Designing a minibinder against a DUF3293 protein

Our target is a DUF3293 domain-containing protein from a Planctomycetota bacterium.

Here is the target sequence: MDFHDSSGAAERELLKKAFCATRYEAFGLGYELSLRVDQPHPELDALLLKTSRTDWAFLTAWNPRSIPTDAQQNSKANKELETKLGELRDEEGRPLLILPGRGVGPDPNWPPEESFLVLGISNAQAATLCEHFNQWARLAGTRGASADLVWSRPPDQQPH

And here is the starting binder: MVEVIETANEYVYLLPTEDGEAYDVYYPDPRDPAELREIAEALAEYQRRHPEAFREFVRENQRATREERRELLREVRRALR

In silico complex, binder last:
């Protein structure tokens, strides 16, 4: 017996604070983006408009359940995530735009988590991937709105 | 003007249309900045000179795997000879 349900509610509140204090960054040719929960993102909105995409998500397979995981396992998981993202298409049949990124949390001793800023991905597609890779939450949104923190369903509520 | 966006594993070339949209064309792993520019210029010229063939090329490019996209660039170069 490792923990009690009431401690799970306190743990979720700590995770929320950490996620809200995280910088979600993506840098590359044609973009330089920094995102935060509940903040507007005019540079991302411009990129979404330019690419005729509306929905987006910031995803990682690093550190499932926010448990520190060794570099080789994290790298392998992210390669699997990238492969799955490359197999998806948007509603118009176009490939998703998979931009390299990282999540930089408030704890300086926690390594930045390699991630992907994915343009054109639907909420359902992103939710399925987050559940598959055992992630508590993702940053996501739609062009013109502030970034949202979106929680994954608990494992006992996920479809089979 | 052709804009280029770097993704995790390839480059996306945005070629404007008359209606304010753009075609997305994907090409993996240009060898250097000169090739990146050469690809962008070739795509723009292909769109200008052969617009019907270019639209079909865009559909093929978007359906293709990354490996197949390298082969499709040869089609562009042949069309411009």
């Amino acid at each position: 017996m490792d923990f009690h349900d009431s401690s799970g509610a306190a743990e979720r509140e700590l995770l929320k604070k950490a996620f809200c204090a995280t910088r979600y960054e993506a840098f590359g040719l044609g973009y330089e983006l920094s995102l935060r929960v509940d903040q507007p993102h005019p540079e991302l909105d411009a990129l979404l408009l330019k690419t005729s995409r509306t929905d987006w998500a910031f995803l990682t397979a690093w550190n499932p359940r926010s448990i520190p995981t060794d570099a080789q396992q994290n790298s392998k998981a992210n390669k699997e995530l990238e492969t799955k993202l490359g197999e998806l298409r948007d509603e118009e049949g176009r490939p998703l735009l998979i931009l390299p990124g990282r999540g930089v949390g408030p704890d300086p001793n926690w390594p930045p988590e390699e991630s992907f800023l994915v343009l054109g991905i639907s909420n359902a597609q992103a939710a399925t991937l987050c559940e598959h890779f055992n992630q508590w939450a993702r940053l996501a949104g739609t062009r013109g709105a502030s970034a949202d923190l979106v929680w994954s369903r608990p494992p006992d509520q996920q479809p089979h | 003007m052709v804009e280029v966006i770097e993704t995790a594993n390839e480059y996306v070339y945005l070629l404007p249309t008359e209606d304010g949209e753009a075609y997305d064309v994907y090409y993996p792993d240009p060898r250097d900045p000169a090739e990146l520019r050469e690809i962008a210029e070739a795509l723009a010229e292909y769109q200008r000179r052969h617009p019907e063939a270019f639209r079909e090329f865009v559909r093929e490019n978007q359906r293709a795997t990354r490996e197949e996209r390298r082969e499709l660039l040869r089609e562009v170069r042949r069309a411009l000879r």

Every structure and binding outcome here is a computed prediction, with no experiment behind it.

We begin with E3L and R63D. E3, on the binder's first strand, packs against the target's K50 and forms a salt bridge with it, while R63, on the second helix, grazes target R89. What the pair does, basically, is sharply reduce predicted binding. No reliable bound arrangement emerges. Leucine cannot pair with lysine's charge, which may matter, but we can't separate the mutations.

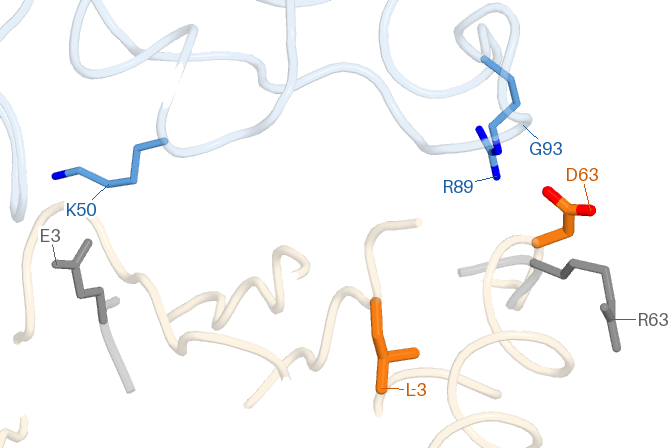
E3L and R63D are overlaid on the earlier pose near target K50, R89 and G93, with old side chains gray, new ones orange and target residues blue. In every panel, a dashed line is a polar contact in that particular model; a bond that most other predictions lack is treated as absent in the text.

Next come V4P, I5M and L14K. On the first strand, V4 touches target L29 and I5 touches target Y31 and L47; L14, on the second, rests against target K50. The predicted change in binding is a large decrease, and the binder's placement becomes uncertain. Proline may disrupt the strand, or the new lysine may repel K50.

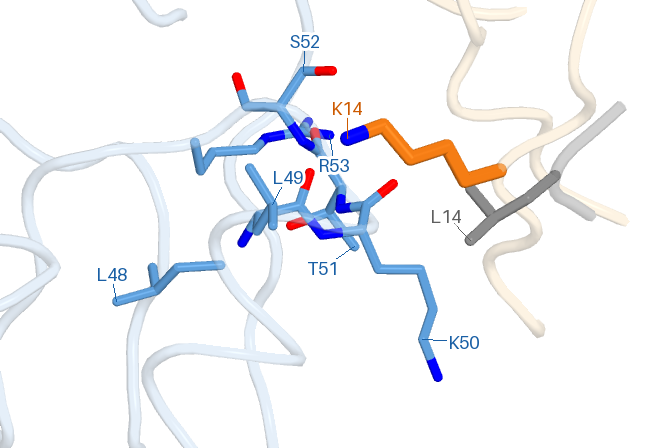
L14K is overlaid on the earlier pose beside target L48 through R53.

Now take Q62W alone. Q62, on the second helix, lies against the target's P95. The effect on predicted binding, judged against the running best, is a large reduction. We get no trustworthy complex, but tryptophan's bulky rings may not fit beside this target loop.

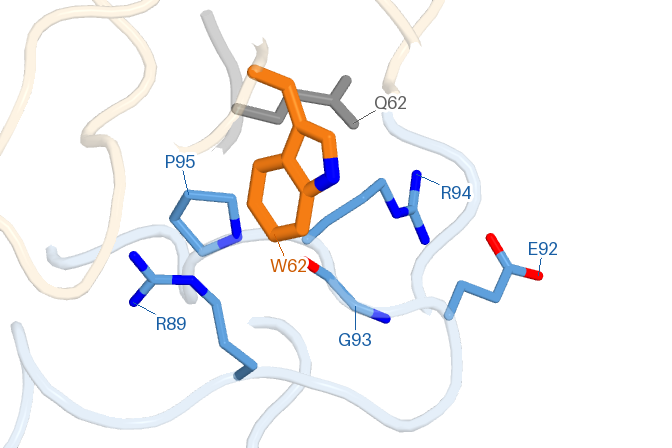
Q62W is overlaid on the earlier pose near target G93, R94 and P95.

This variant combines V4L, E6Q and L14F. V4 and E6 both touch target L29, E6 also hydrogen bonds with target L29 and Y31, and L14 meets target K50. What these mutations do is weaken modelled binding severely, leaving no dependable pose. The larger side chains at 4 and 14 might crowd the interface, or the charge at 6 might matter.

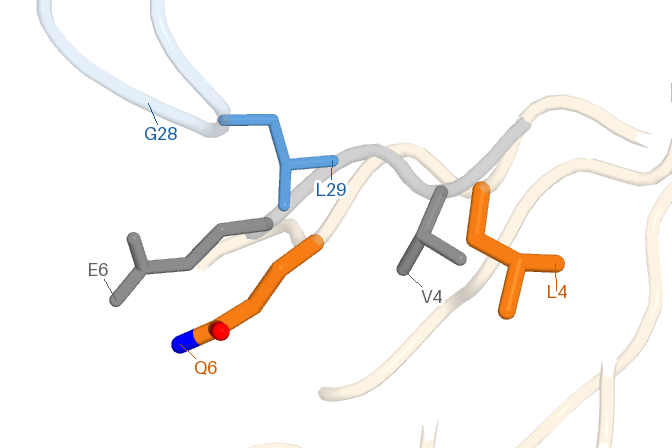
E6Q and V4L appear with target G28 and L29.

Consider E6D with D24E, shortening one acid and lengthening another. E6 holds target L29 and Y31, and D24, on the third strand, forms salt bridges with target R53 and R94. The predicted change in binding is an increase, so this becomes the running best.

D6 adds packing against target G28 and a hydrogen bond to Y31, though the bond between its backbone and L29's goes. E24 keeps the bridge to R53. Elsewhere, binder Q62 picks up target R94, while binder E3, I5 and V12 lose some packing. The shorter acid may fit more snugly, but either mutation could be responsible.

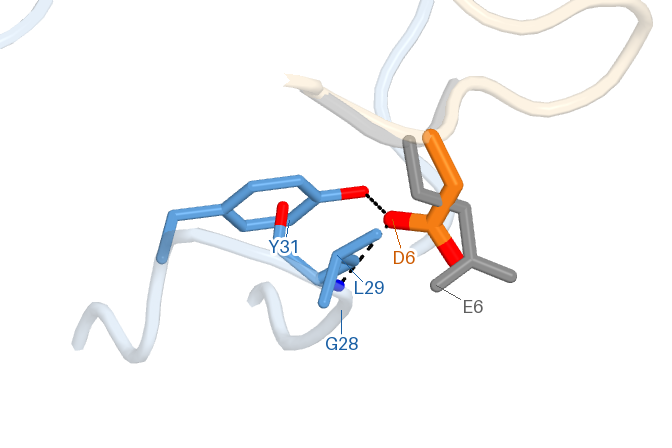
E6D appears with target G28, L29 and Y31.

On that background comes I5E, where the isoleucine lies against target Y31. The effect on computed binding is a large reduction, with no convincing docked structure. Presumably a carboxylate, which is costly to take out of water, is a poor substitute for a hydrocarbon against that ring.

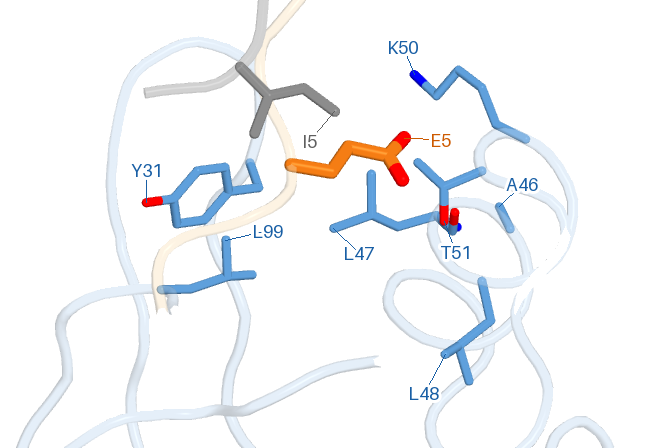
I5E is overlaid on the earlier pose near target Y31, L47 and K50.

Next door, D6H replaces the aspartate that touches target G28 and hydrogen bonds with target L29 and Y31. What it does, basically, is cut predicted binding steeply. The binder can't be placed reliably; a larger, mostly neutral ring may be unable to reproduce the acid's hydrogen bonding.

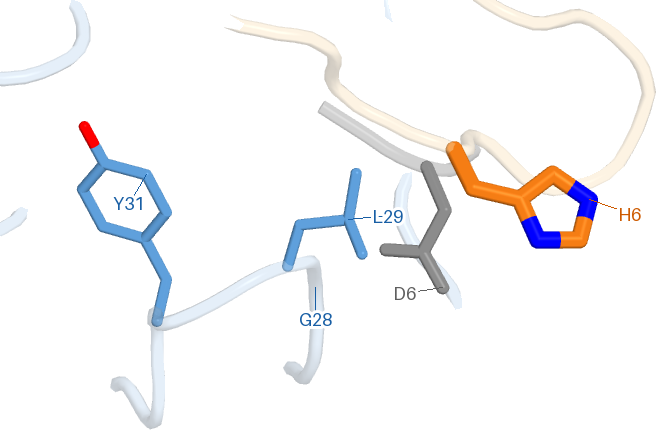
D6H appears with target G28, L29 and Y31.

Now we have I5F, A8E and N9M. I5 touches target Y31. In the following binder loop, A8 nestles against target E82, I98 and F116, its backbone bonded to I98's, while N9 only brushes the target. The expected change in binding is a large decrease, and no clear pose results. An acid at 8 could repel E82, although the other mutations may contribute.

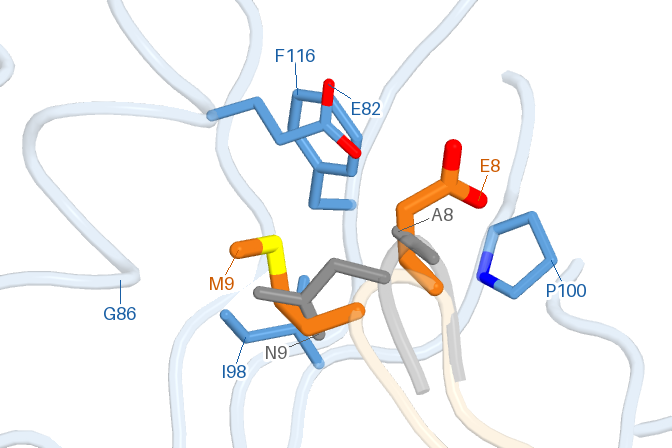
A8E and N9M appear with target E82, I98 and F116.

L14D changes the second-strand leucine that leans on target K50. Its effect on predicted binding, against the running best, is a large reduction, without a credible complex to inspect. You might expect an acid to suit lysine, but much of lysine is hydrocarbon, and leucine probably fits against that stem.

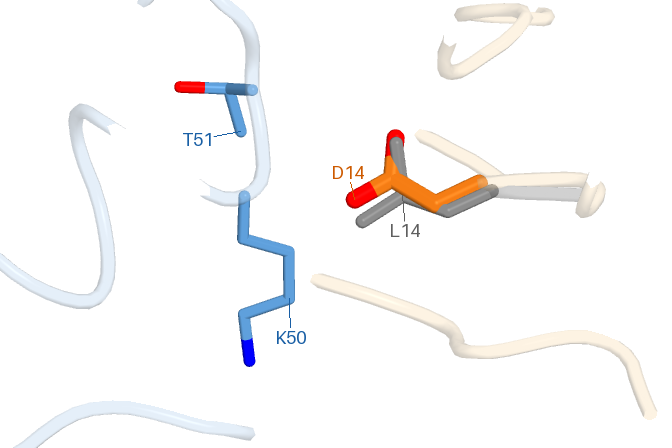
L14D is overlaid on the earlier pose beside target K50 and T51.

Turn to E24Y, at the glutamate that pairs with target R53. What this does is lower modelled binding drastically. The bound geometry is unresolved, but the likely cost is the salt bridge, which neutral tyrosine cannot make.

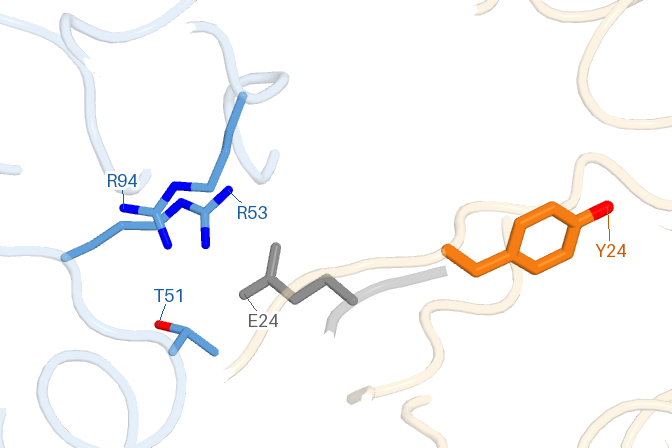
E24Y is overlaid on the earlier pose near target T51, R53 and R94.

R37A takes us to the binder's first helix, where the arginine has no consistent target contact. The predicted change in binding is a large decrease. The alanine has no consistent contact either. Binder E3 regains its packing on target K50, but I5 loses target Y31, and D6 loses target G28 and its hydrogen bond to L29's backbone. Local contacts don't explain this; perhaps R37 supports the fold that positions the first strand.

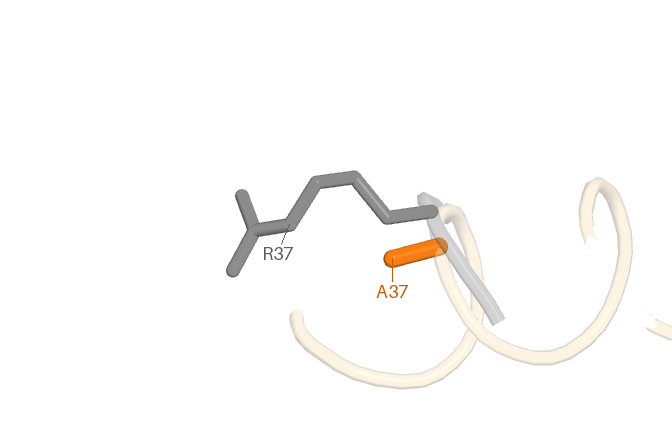
R37A is shown, with no target residue near enough to draw.

Then we have E3R, I5L and E24R. The two glutamates pair with target K50 and R53 respectively, and I5 touches target Y31. The effect on expected binding is a large reduction, and the binder finds no definite position. Both salt bridges give way to like charges, a plausible cause, though I5L isn't tested separately.

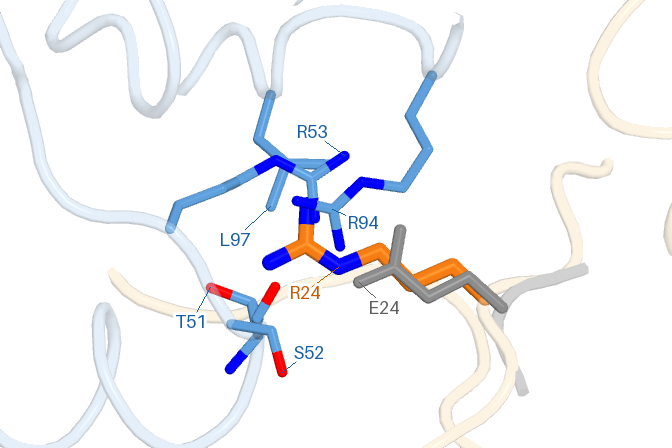
E24R is overlaid on the earlier pose near target S52, R53 and R94.

Now take A8Q with E24M. A8 sits against target E82, I98 and F116, and E24 pairs with target R53. What the two do, basically, is reduce predicted binding greatly.

Q8 keeps the backbone bond and touches target I98, P100 and F116, while M24 packs against target T51 and R94 without a salt bridge. Binder N9 and L14 gain contacts, but I5 loses target Y31 and D6 loosens its hold on target G28 and L29. The new packing apparently can't replace the charge pair and those strand contacts.

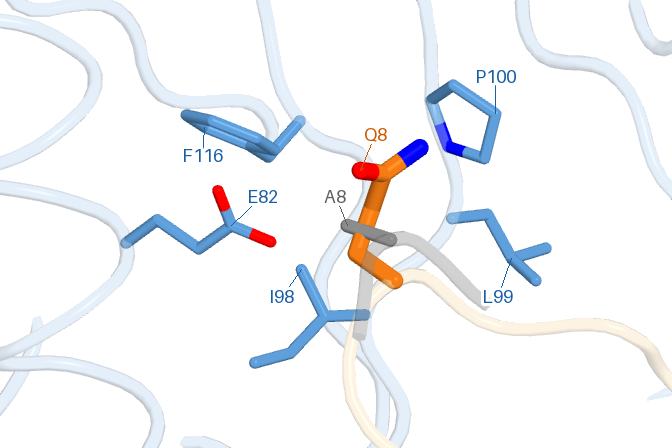
A8Q appears with target I98, P100 and F116.

E21R reverses a charge in a binder loop, where the glutamate makes no lasting target contact. The computed change in binding is an increase, and we carry E21R forward. The arginine hydrogen bonds to target S52, and in a later model it also forms a salt bridge with target E92. Its reach and charge probably supply an extra anchor.

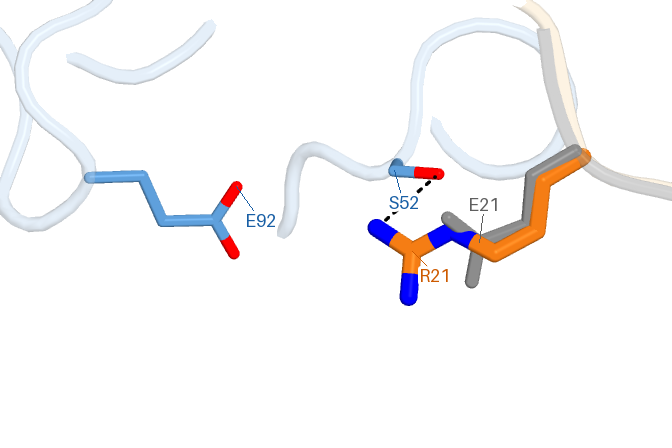
E21R appears with target S52 and E92.

Next are D6E, P28R and L36Y. D6 engages target G28, L29 and Y31; P28, in a binder loop, has no regular partner; and L36, on the first helix, just grazes target L29. The effect on predicted binding, judged against the running best, is an improvement, and all three are kept.

Y36 now packs against L29, and R28 makes no steady contact. E6 gives up G28 and some hydrogen bonding but still holds L29 and Y31. Tyrosine covering a hydrophobic leucine is an appealing explanation, though no variant isolates it.

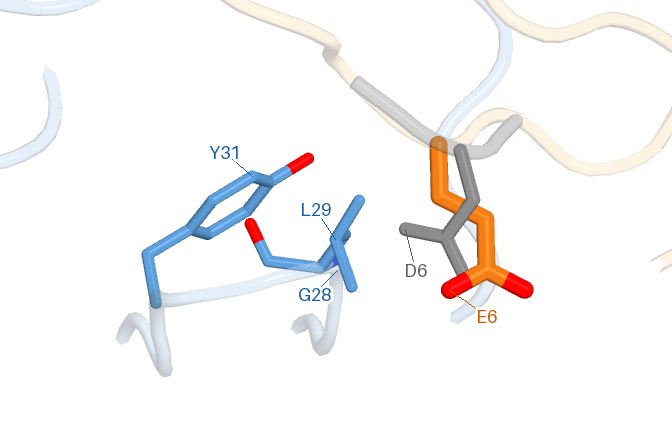
D6E appears with target G28, L29 and Y31.

N9S shortens a binder loop residue that only skims target E82 and I98. What it does is leave predicted binding about as it was, so N9 stays. Serine still skims E82, and binder A8 loses its packing against I98. Position 9 seems peripheral enough to accept either small polar residue.

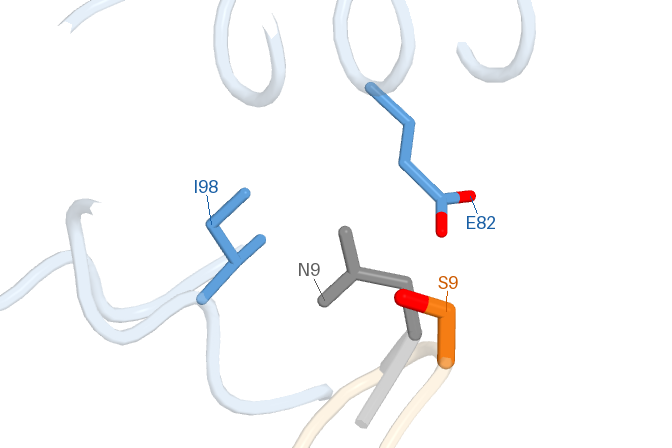
N9S appears with target E82 and I98.

Now consider R21K with Y36H. R21 packs against and hydrogen bonds to target S52, and pairs with target E92 despite the target's R94 nearby. Y36 covers target L29. The predicted change in binding is a large decrease.

K21 hardly reaches S52, and H36 has no stable contact. Some contacts appear elsewhere, including binder I5 with L29, but packing of binder E3, V4 and I5 on target K50, L29 and Y31, respectively, is lost. Lysine lacks arginine's broad hydrogen-bonding tip, and histidine is smaller and more polar than tyrosine, so either could account for it.

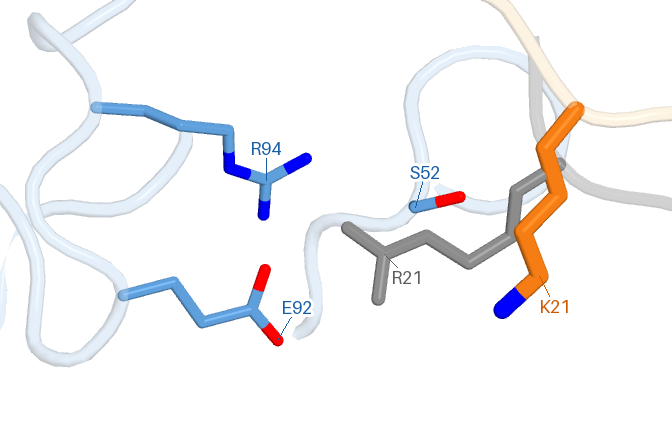
R21K appears with target S52, E92 and R94.

The best design overall therefore carries E21R, D24E, P28R and L36Y, with position 6 back at glutamate. It is predicted to bind far better than the start, through a confidently modelled interface.

Here is its sequence: MVEVIETANEYVYLLPTEDGRAYEVYYRDPRDPAEYREIAEALAEYQRRHPEAFREFVRENQRATREERRELLREVRRALR

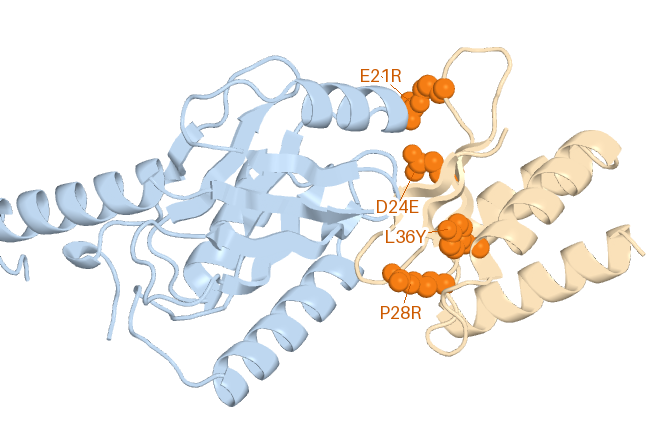
The whole final complex shows the target in pale blue, the binder in pale orange and side chains that differ from the start as orange spheres.

So what does this target want? The predictions favor a first strand with hydrophobic V4 and I5 against target L29, Y31 and L47, and an acid at 6, either glutamate or aspartate, hydrogen bonding there. In the adjoining loop they favor T7 against target L99 and a small A8 bonded to the backbone of target I98. They also favor leucine at 14 against target K50 and, though it is only tested in combination, tyrosine at 36 over L29. Binder Y26 and Q62 complete the surface along target G93 to P95.

Around that packing, the predictions favor complementary charges: acids at binder positions 3 and 24 facing target K50, R53 and R94, and arginine at 21 reaching target S52 and E92. They disfavor acids at 5 or 14, histidine at 6, tryptophan at 62, and the variants that drop the acid at 3 or 24 or enlarge position 8. And they favor keeping the binder's R37, a reminder that a residue can matter without steadily touching the target.